Nanobody substitutions against ribonuclease P protein component 2

A glycine lay in the middle of the site, leaving a patch of helix with no side chain to cover it. Mostly nonpolar residues surrounded it, and a strand ran alongside. The target was ribonuclease P protein component 2 from a Candidatus Aenigmatarchaeota archaeon, possibly a single domain of it, and the binder was a 124-residue nanobody. Every structure and outcome here was computed, and none was measured.

Target sequence: MIQQEKLKILPPILREKERYISFRIISEETIVYSDLESSIWQTLLEFYGERGLSEMSMWLVKNLYNEVKKIGVIRCNNKSVSKVIAGLGLITRLGEGRVNFKIEKVSGTIRGLRL

Starting nanobody: QVQLQQSGGGLVQAGGSLRLSCAASGRTESILFMGWFRQAPGKEREFVGGIIWNDGDTTYADSVRGRFTISRDDAKATVYLQMNSLKPEDTAVYYCATILLKRSSSGSILEQIWGQGTQVTVSS

In silico complex, binder last:
Amino acid sequence: MIQQEKLKILPPILREKERYISFRIISEETIVYSDLESSIWQTLLEFYGERGLSEMSMWLVKNLYNEVKKIGVIRCNNKSVSKVIAGLGLITRLGEGRVNFKIEKVSGTIRGLRL
Amino acid sequence: QVQLQQSGGGLVQAGGSLRLSCAASGRTESILFMGWFRQAPGKEREFVGGIIWNDGDTTYADSVRGRFTISRDDAKATVYLQMNSLKPEDTAVYYCATILLKRSSSGSILEQIWGQGTQVTVSS
């Protein structure tokens, strides 16, 4: 109750806005969620450190991961979108398999991703 | 079609300073990120620091924070690494890297481009 009302009172520049990034994994291998999550986490941790990663409010959205289509969704704050995408660009392997990422959409809502 | 030209590097005494440069040429409008990695003999490559091109936001590995500074010249598509208070453990081959975000017909594709590396040696 109180924390949500305090967020509504803050000037817009101080309120965090969420963004969702949908991406496709370009790979010949099946990519299980746990491997993807670990790789993204480790890469962004290496790049941005614990503090930087925490400030991004970054989460891979497990229930939106489509293993068959190889489509995933990352939630982060609006200021960190470019950092997240840059980090994905540095991931070239999951295990022994080569991967790349294709950015499909960025949206303020999950509905806007048109999954 | 994007190429990276590295310059700088060399031998320096502990406590000294060096400045590395990395200039991107070709179709540079797709640059998302430019930064630096290093690899010492027998060790894995590690991130040093980098800059997000659109907003100038910089980030640094903990091991170099406060000693290394990244800056850029937007007009020349060039990133600089100023290395101060150098230590023997900073000895490594330093690689410039860029991440391109290139439009395609069905989304945006990420591409890595790497420079060929330059040796930095810090003697005790």

Numbering ran sequentially along each chain, without an antibody scheme. Substitutions were always in the binder, and each variant was compared with the parent sequence, meaning the best design up to that point.

The first variant combined S106D and L110P in CDR3. S106 had hydrogen-bonded to target K102. L110 had rested against target I85, L88, G89, F101 and I103, with its backbone hydrogen-bonded to N100. The pair greatly weakened predicted affinity and was dropped. D106 only grazed K102 and E104, while P110 kept I85, G89 and I103 but lost the hydrogen bond. Binder F33, I52 and L101 also lost helix contacts. Proline has no backbone NH and restricts the chain, which may have disturbed the loop, though the aspartate could have contributed.

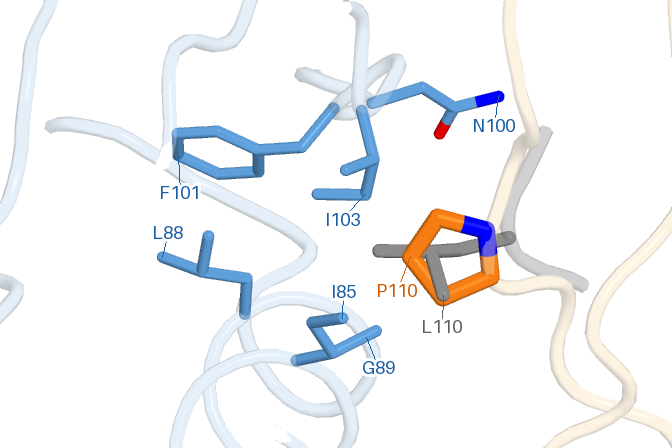
L110P among target I85, L88, G89, N100, F101 and I103, with the old side chain gray, the new one orange and target residues blue. The close-ups each come from a single predicted structure, whose polar contacts are dashed; the discussion ignores those that don't recur across predictions.

I52P in CDR2 came with S104N in CDR3. I52 had lain against target S82 and K83, and S104 had just brushed K102. In the model, the pair seemed highly unfavorable to binding, and the parent sequence stayed. No reliable bound arrangement emerged, so contacts could not explain the result. A proline distorting the start of CDR2 was one possibility.

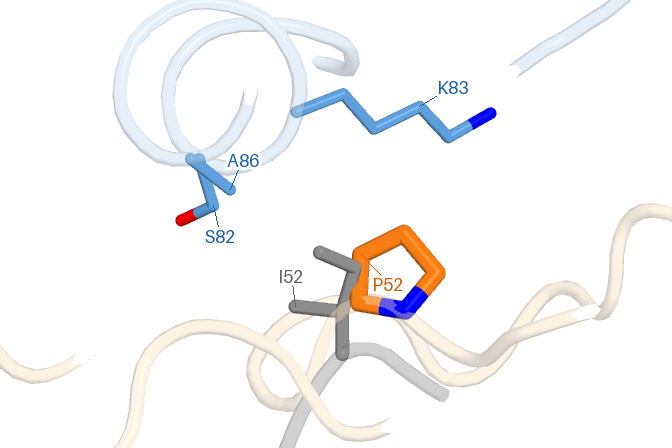
I52P beside target S82, K83 and A86.

L32F changed a CDR1 residue that sat on target S82, I85 and A86. Once it was made, the binder was predicted to grip the target more tightly, and this variant became the parent sequence. F32 touched the same residues, and binder L110 gained a backbone-to-backbone hydrogen bond with target F101. Binder I52 and D57 stopped packing against K83, and L101 left I85. The broad ring probably covered the small serine and alanine side chains more fully than leucine had.

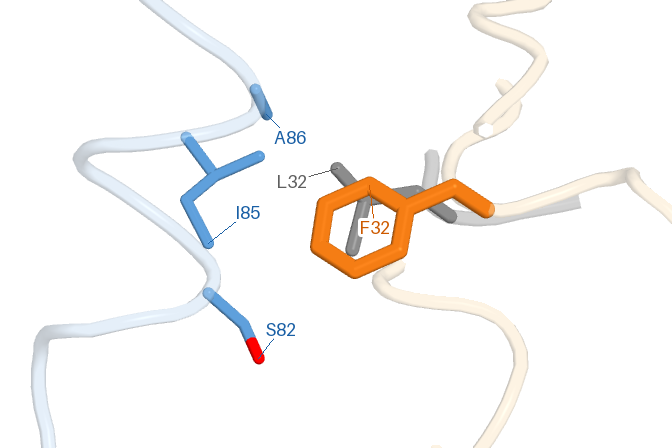
L32F beside target S82, I85 and A86.

F33W in CDR1 was paired with I109M in CDR3. F33 had contacted target A86, and I109 had leaned on K102. The binder was now predicted to bind more readily, and both substitutions were carried forward. W33 reached target L90 as well as A86, and M109 reached I26 as well as K102. The larger ring and the longer, flexible chain each plausibly buried more nonpolar surface, but their shares of the gain could not be separated.

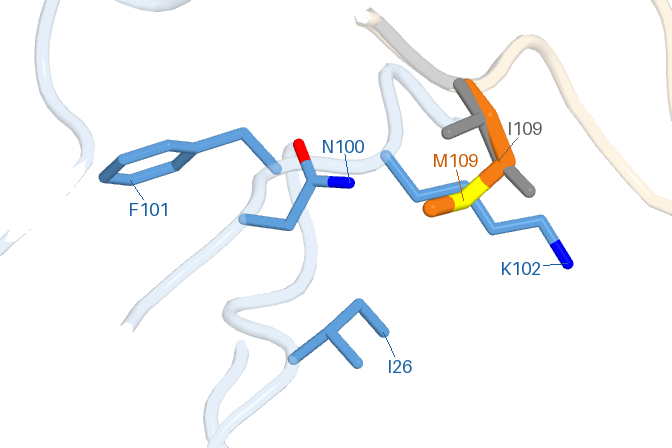
I109M near target I26, N100, F101 and K102.

I99S and L101N both fell in CDR3. In the parent sequence, I99 covered target A86, G89 and L90, while L101 barely reached I103. Were the pair adopted, the target was expected to be held far more weakly, so it was set aside. The model could not place the binder with confidence. Removing nonpolar bulk over the helix glycine was a likely cost, although L101N might also have mattered.

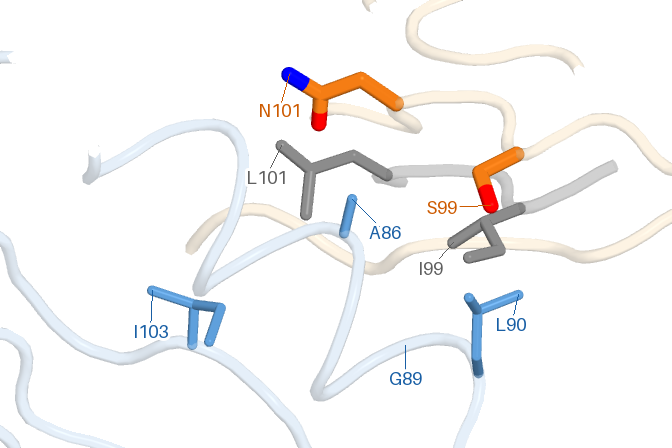
I99S and L101N with target A86, G89, L90 and I103.

T59N altered a CDR2 residue that rested on target Y48. It rendered the binder neither more nor less potent in predicted binding, and T59 was retained. N59 kept the Y48 contact and added a hydrogen bond to the backbone of target F47. That bond may only have repaid the cost of taking the amide out of water.

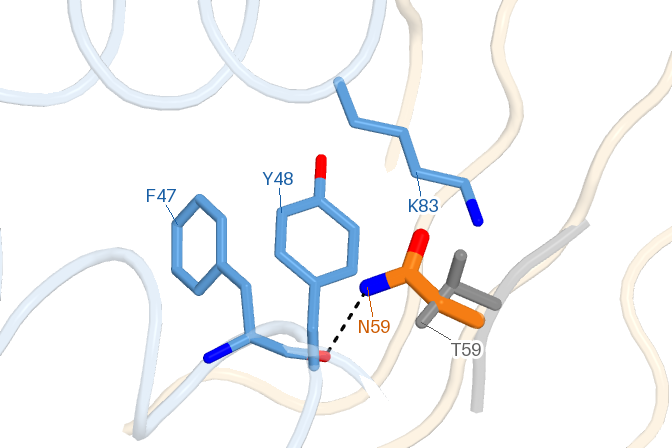
T59N near target F47, Y48 and K83.

I52S and D57A were made together in CDR2. I52 had packed against target S82, and D57 had formed a salt bridge with K83. Predicted affinity fell sharply, and neither was kept. S52 scarcely met S82, A57 had no stable contact, and binder I99 lost target A86. A new hydrogen bond from binder N54 to S82 apparently did not compensate. The lost packing, the lost charge pair or both could have been responsible.

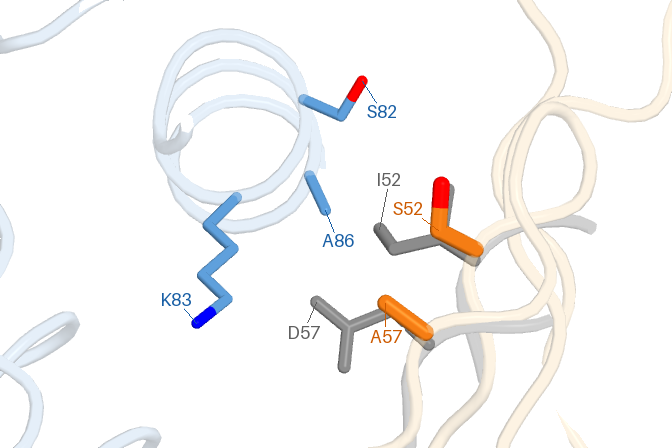
I52S and D57A beside target S82, K83 and A86.

F32N in CDR1 accompanied G107Q in CDR3. F32 had covered target S82, I85 and A86, and G107 had skimmed K102, I103 and E104. The combination appeared strongly unfavorable to predicted binding and was discarded. There was no dependable model of the complex to inspect. A small amide would likely cover the helix poorly, and glutamine might have restricted a loop that relied on glycine's flexibility.

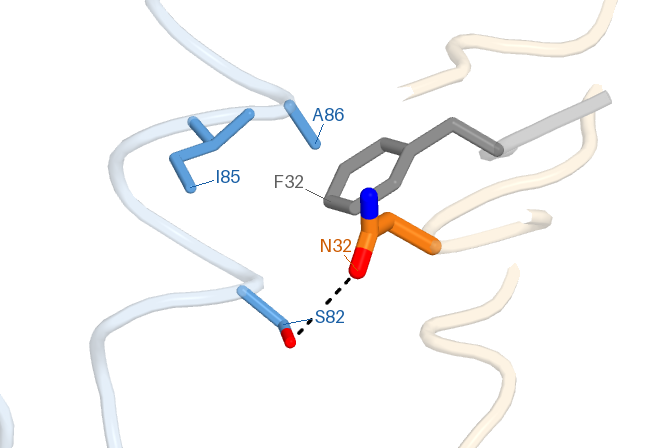
F32N beside target S82, I85 and A86.

W33E replaced the CDR1 tryptophan lying on target A86 and L90. With it made, the computed grip was much looser than that of the parent sequence, which kept W33. No convincing docked structure was obtained. Since the substitution stood alone, the position clearly mattered to the prediction, probably because a carboxylate both gave up the ring's packing and brought a charge against nonpolar residues.

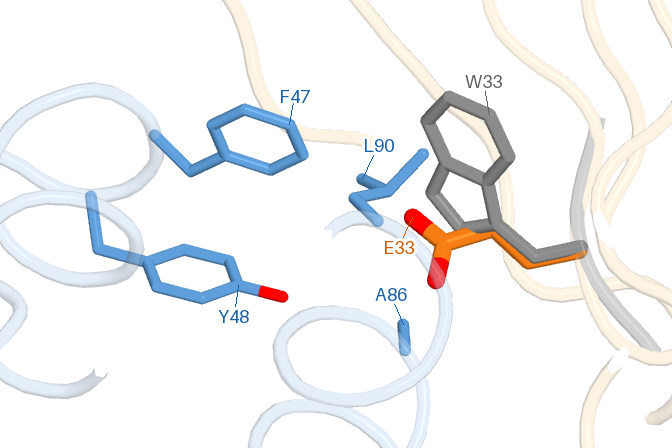
W33E, laid onto the earlier design's pose, with target F47, Y48, A86 and L90.

L110S was also tested alone. The CDR3 leucine had nestled among target I85, L88, G89 and I103, with its backbone hydrogen-bonded to N100 and F101. The binder was now predicted to bind far less readily, and leucine stayed. Its placement on the target became uncertain. Serine could in principle make the same backbone bonds, so the loss suggested a need for the side chain to fill the nonpolar space between helix and strand.

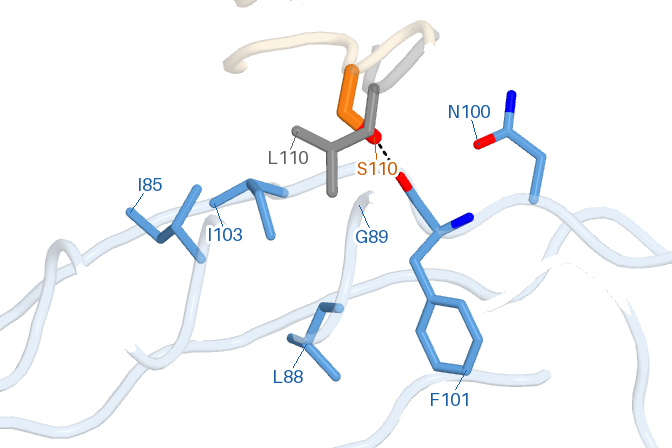
L110S among target I85, L88, G89, N100, F101 and I103.

G107F and L110F put two rings into CDR3. G107 had lightly touched target K102, I103 and E104, and L110 had occupied the space between helix and strand. With both adopted, the target was expected to be held much more weakly, so the parent sequence was unchanged. The model settled on no trustworthy complex. Crowding at either position was plausible, but could not be assigned to one.

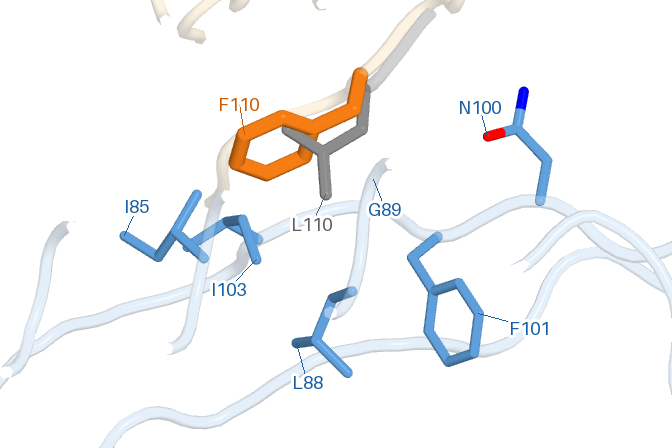
L110F, laid onto the earlier design's pose, with target I85, L88, G89, N100, F101 and I103.

M109Y changed the CDR3 residue lying across target I26 and K102. It rendered the binder less potent in predicted binding, and methionine was kept. Y109 touched the same residues, and binder L110 even gained packing against target F101, so the contacts did not explain the decline. A rigid ring may have fitted this strand surface less comfortably than a flexible chain.

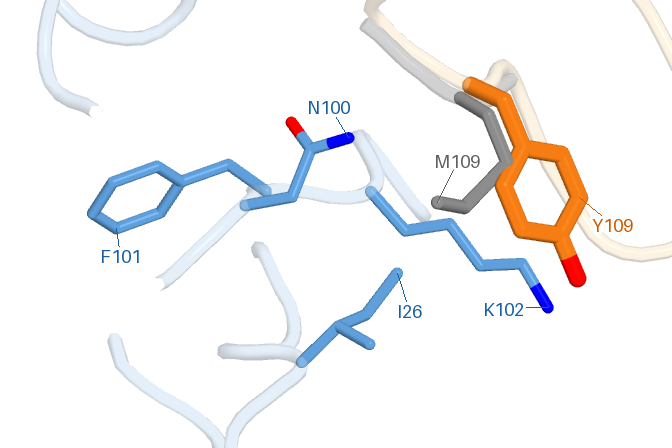
M109Y near target I26, N100, F101 and K102.

I99V was combined with L110F in CDR3. I99 had spanned target A86, G89 and L90, and L110 had lain against I85, L88, G89 and I103, with backbone bonds to N100 and F101. The pair weakened predicted affinity severely and was not retained. V99 no longer reached A86. F110 kept leucine's contacts and added packing on F101, but lost the backbone bond to that residue, while binder M109 lost target I26. The ring may have pushed CDR3 off the strand, and the shorter valine may have added to the cost.

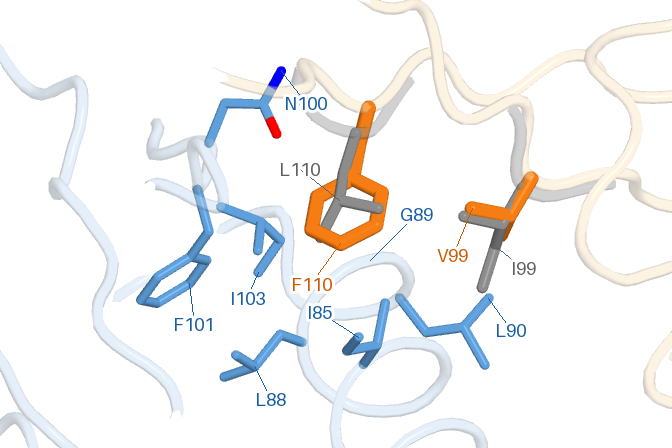
L110F and I99V with target I85, L88, G89, L90, N100, F101 and I103.

F32W in CDR1 came with I99T in CDR3. Both old residues had lain on the target helix, F32 over S82, I85 and A86, and I99 over A86, G89 and L90. The pair seemed very unfavorable to modelled binding and was dropped. W32 kept its packing and hydrogen-bonded to the S82 backbone, but T99 only grazed isoleucine's former partners. Binder L110 lost target I85, and binder Q112 lost its hydrogen bond to the G89 backbone. Weaker cover from position 99 would fit the serine and valine variants too, though an oversized W32 could not be excluded.

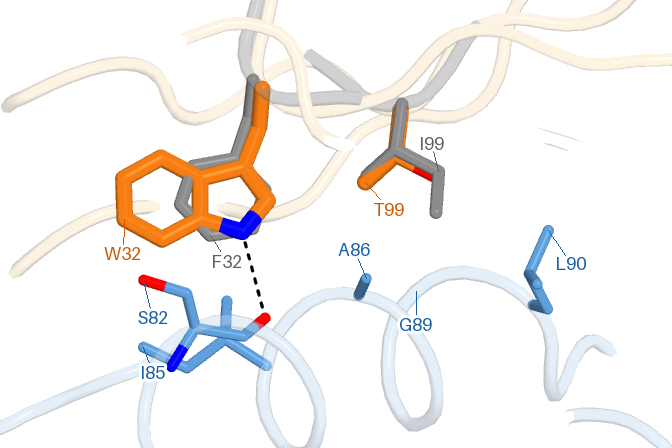
F32W and I99T with target S82, I85, A86, G89 and L90.

S108T and L110V placed β-branched residues in CDR3. S108 had paired backbone to backbone with target I103, and L110 had bridged the helix and strand. Once both were made, the predicted grip was looser, and the parent sequence stood. T108 kept its backbone bond. V110 kept the bond to F101 and packed on F101 and I103, but lost I85, L88, G89 and the bond to N100. Valine was probably too short to reach the helix, although the effect of threonine was not isolated.

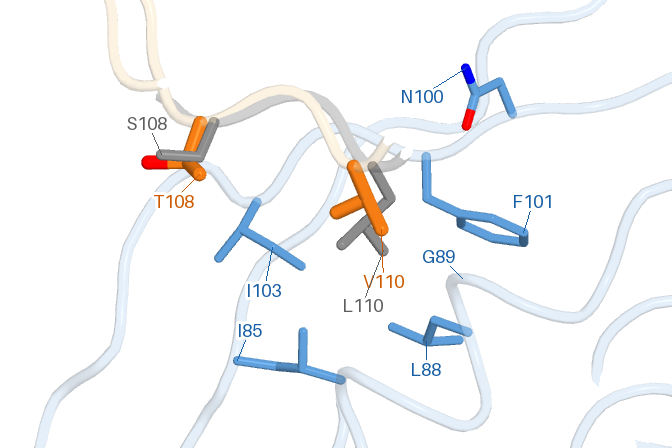
L110V and S108T with target I85, L88, G89, N100, F101 and I103.

S108G was paired with Q112I, both in CDR3. S108 had made its backbone bond with target I103, and Q112 had hydrogen-bonded to the backbone of G89. The binder was now predicted to bind more readily, and the variant became the parent sequence. G108 preserved the I103 bond, which required no side chain, while I112 only brushed G89, L90 and T92. Binder L110 gained packing on target F101, and W33 lost L90. These contacts did not clearly explain the gain. Glycine may have eased the loop against the strand, or isoleucine may have suited the nonpolar surroundings.

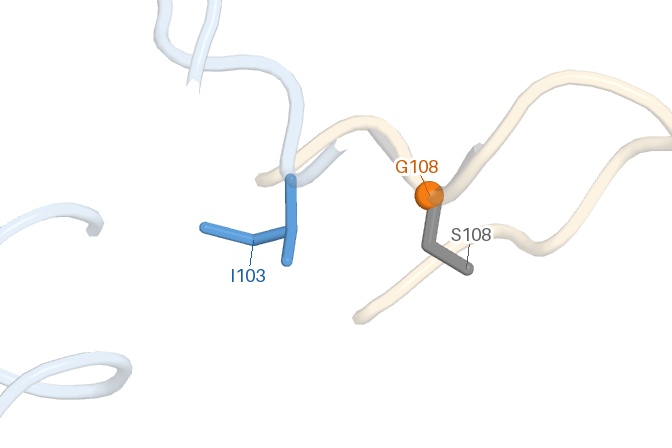
S108G beside target I103.

That variant was the best overall, carrying L32F, F33W, S108G, I109M and Q112I. Its interface was modelled with confidence, and its predicted binding was far better than that of the starting nanobody.

Final sequence: QVQLQQSGGGLVQAGGSLRLSCAASGRTESIFWMGWFRQAPGKEREFVGGIIWNDGDTTYADSVRGRFTISRDDAKATVYLQMNSLKPEDTAVYYCATILLKRSSSGGMLEIIWGQGTQVTVSS

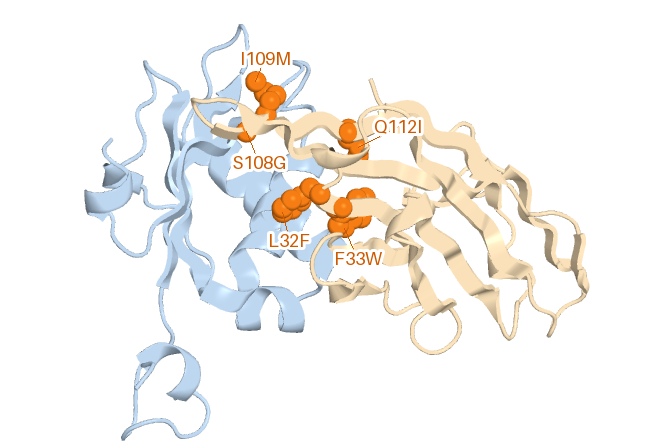
The whole final complex, with the target pale blue, the binder pale orange and side chains that differ from the start as orange spheres.

The predictions favored nonpolar cover of the target helix from S82 to L90, using binder F32, W33 and I99. They favored leucine at binder position 110, between that helix and target F101 and I103. Along the strand, they favored backbone pairing from binder G108 and L110, with flexible M109 over target I26 and K102. The best design also kept binder I52 on target S82, the D57 salt bridge to K83 and the S106 hydrogen bond to K102. Its framework F37 and F47, never varied, lay on the target's own F47, and position 59 accepted threonine or asparagine beside target Y48.

The clearest things to avoid, by these predictions, were an acidic residue at binder position 33, a small polar one at 110 and tyrosine at 109. Proline at 52 or 110, asparagine or tryptophan at 32, smaller residues at 99, larger ones at 107, and valine or phenylalanine at 110 appeared only in disfavored pairs, so those warnings were less certain. Overall, the models favored well-fitted nonpolar side chains and intact backbone pairing, and an extra hydrogen bond or ring did not by itself ensure a gain.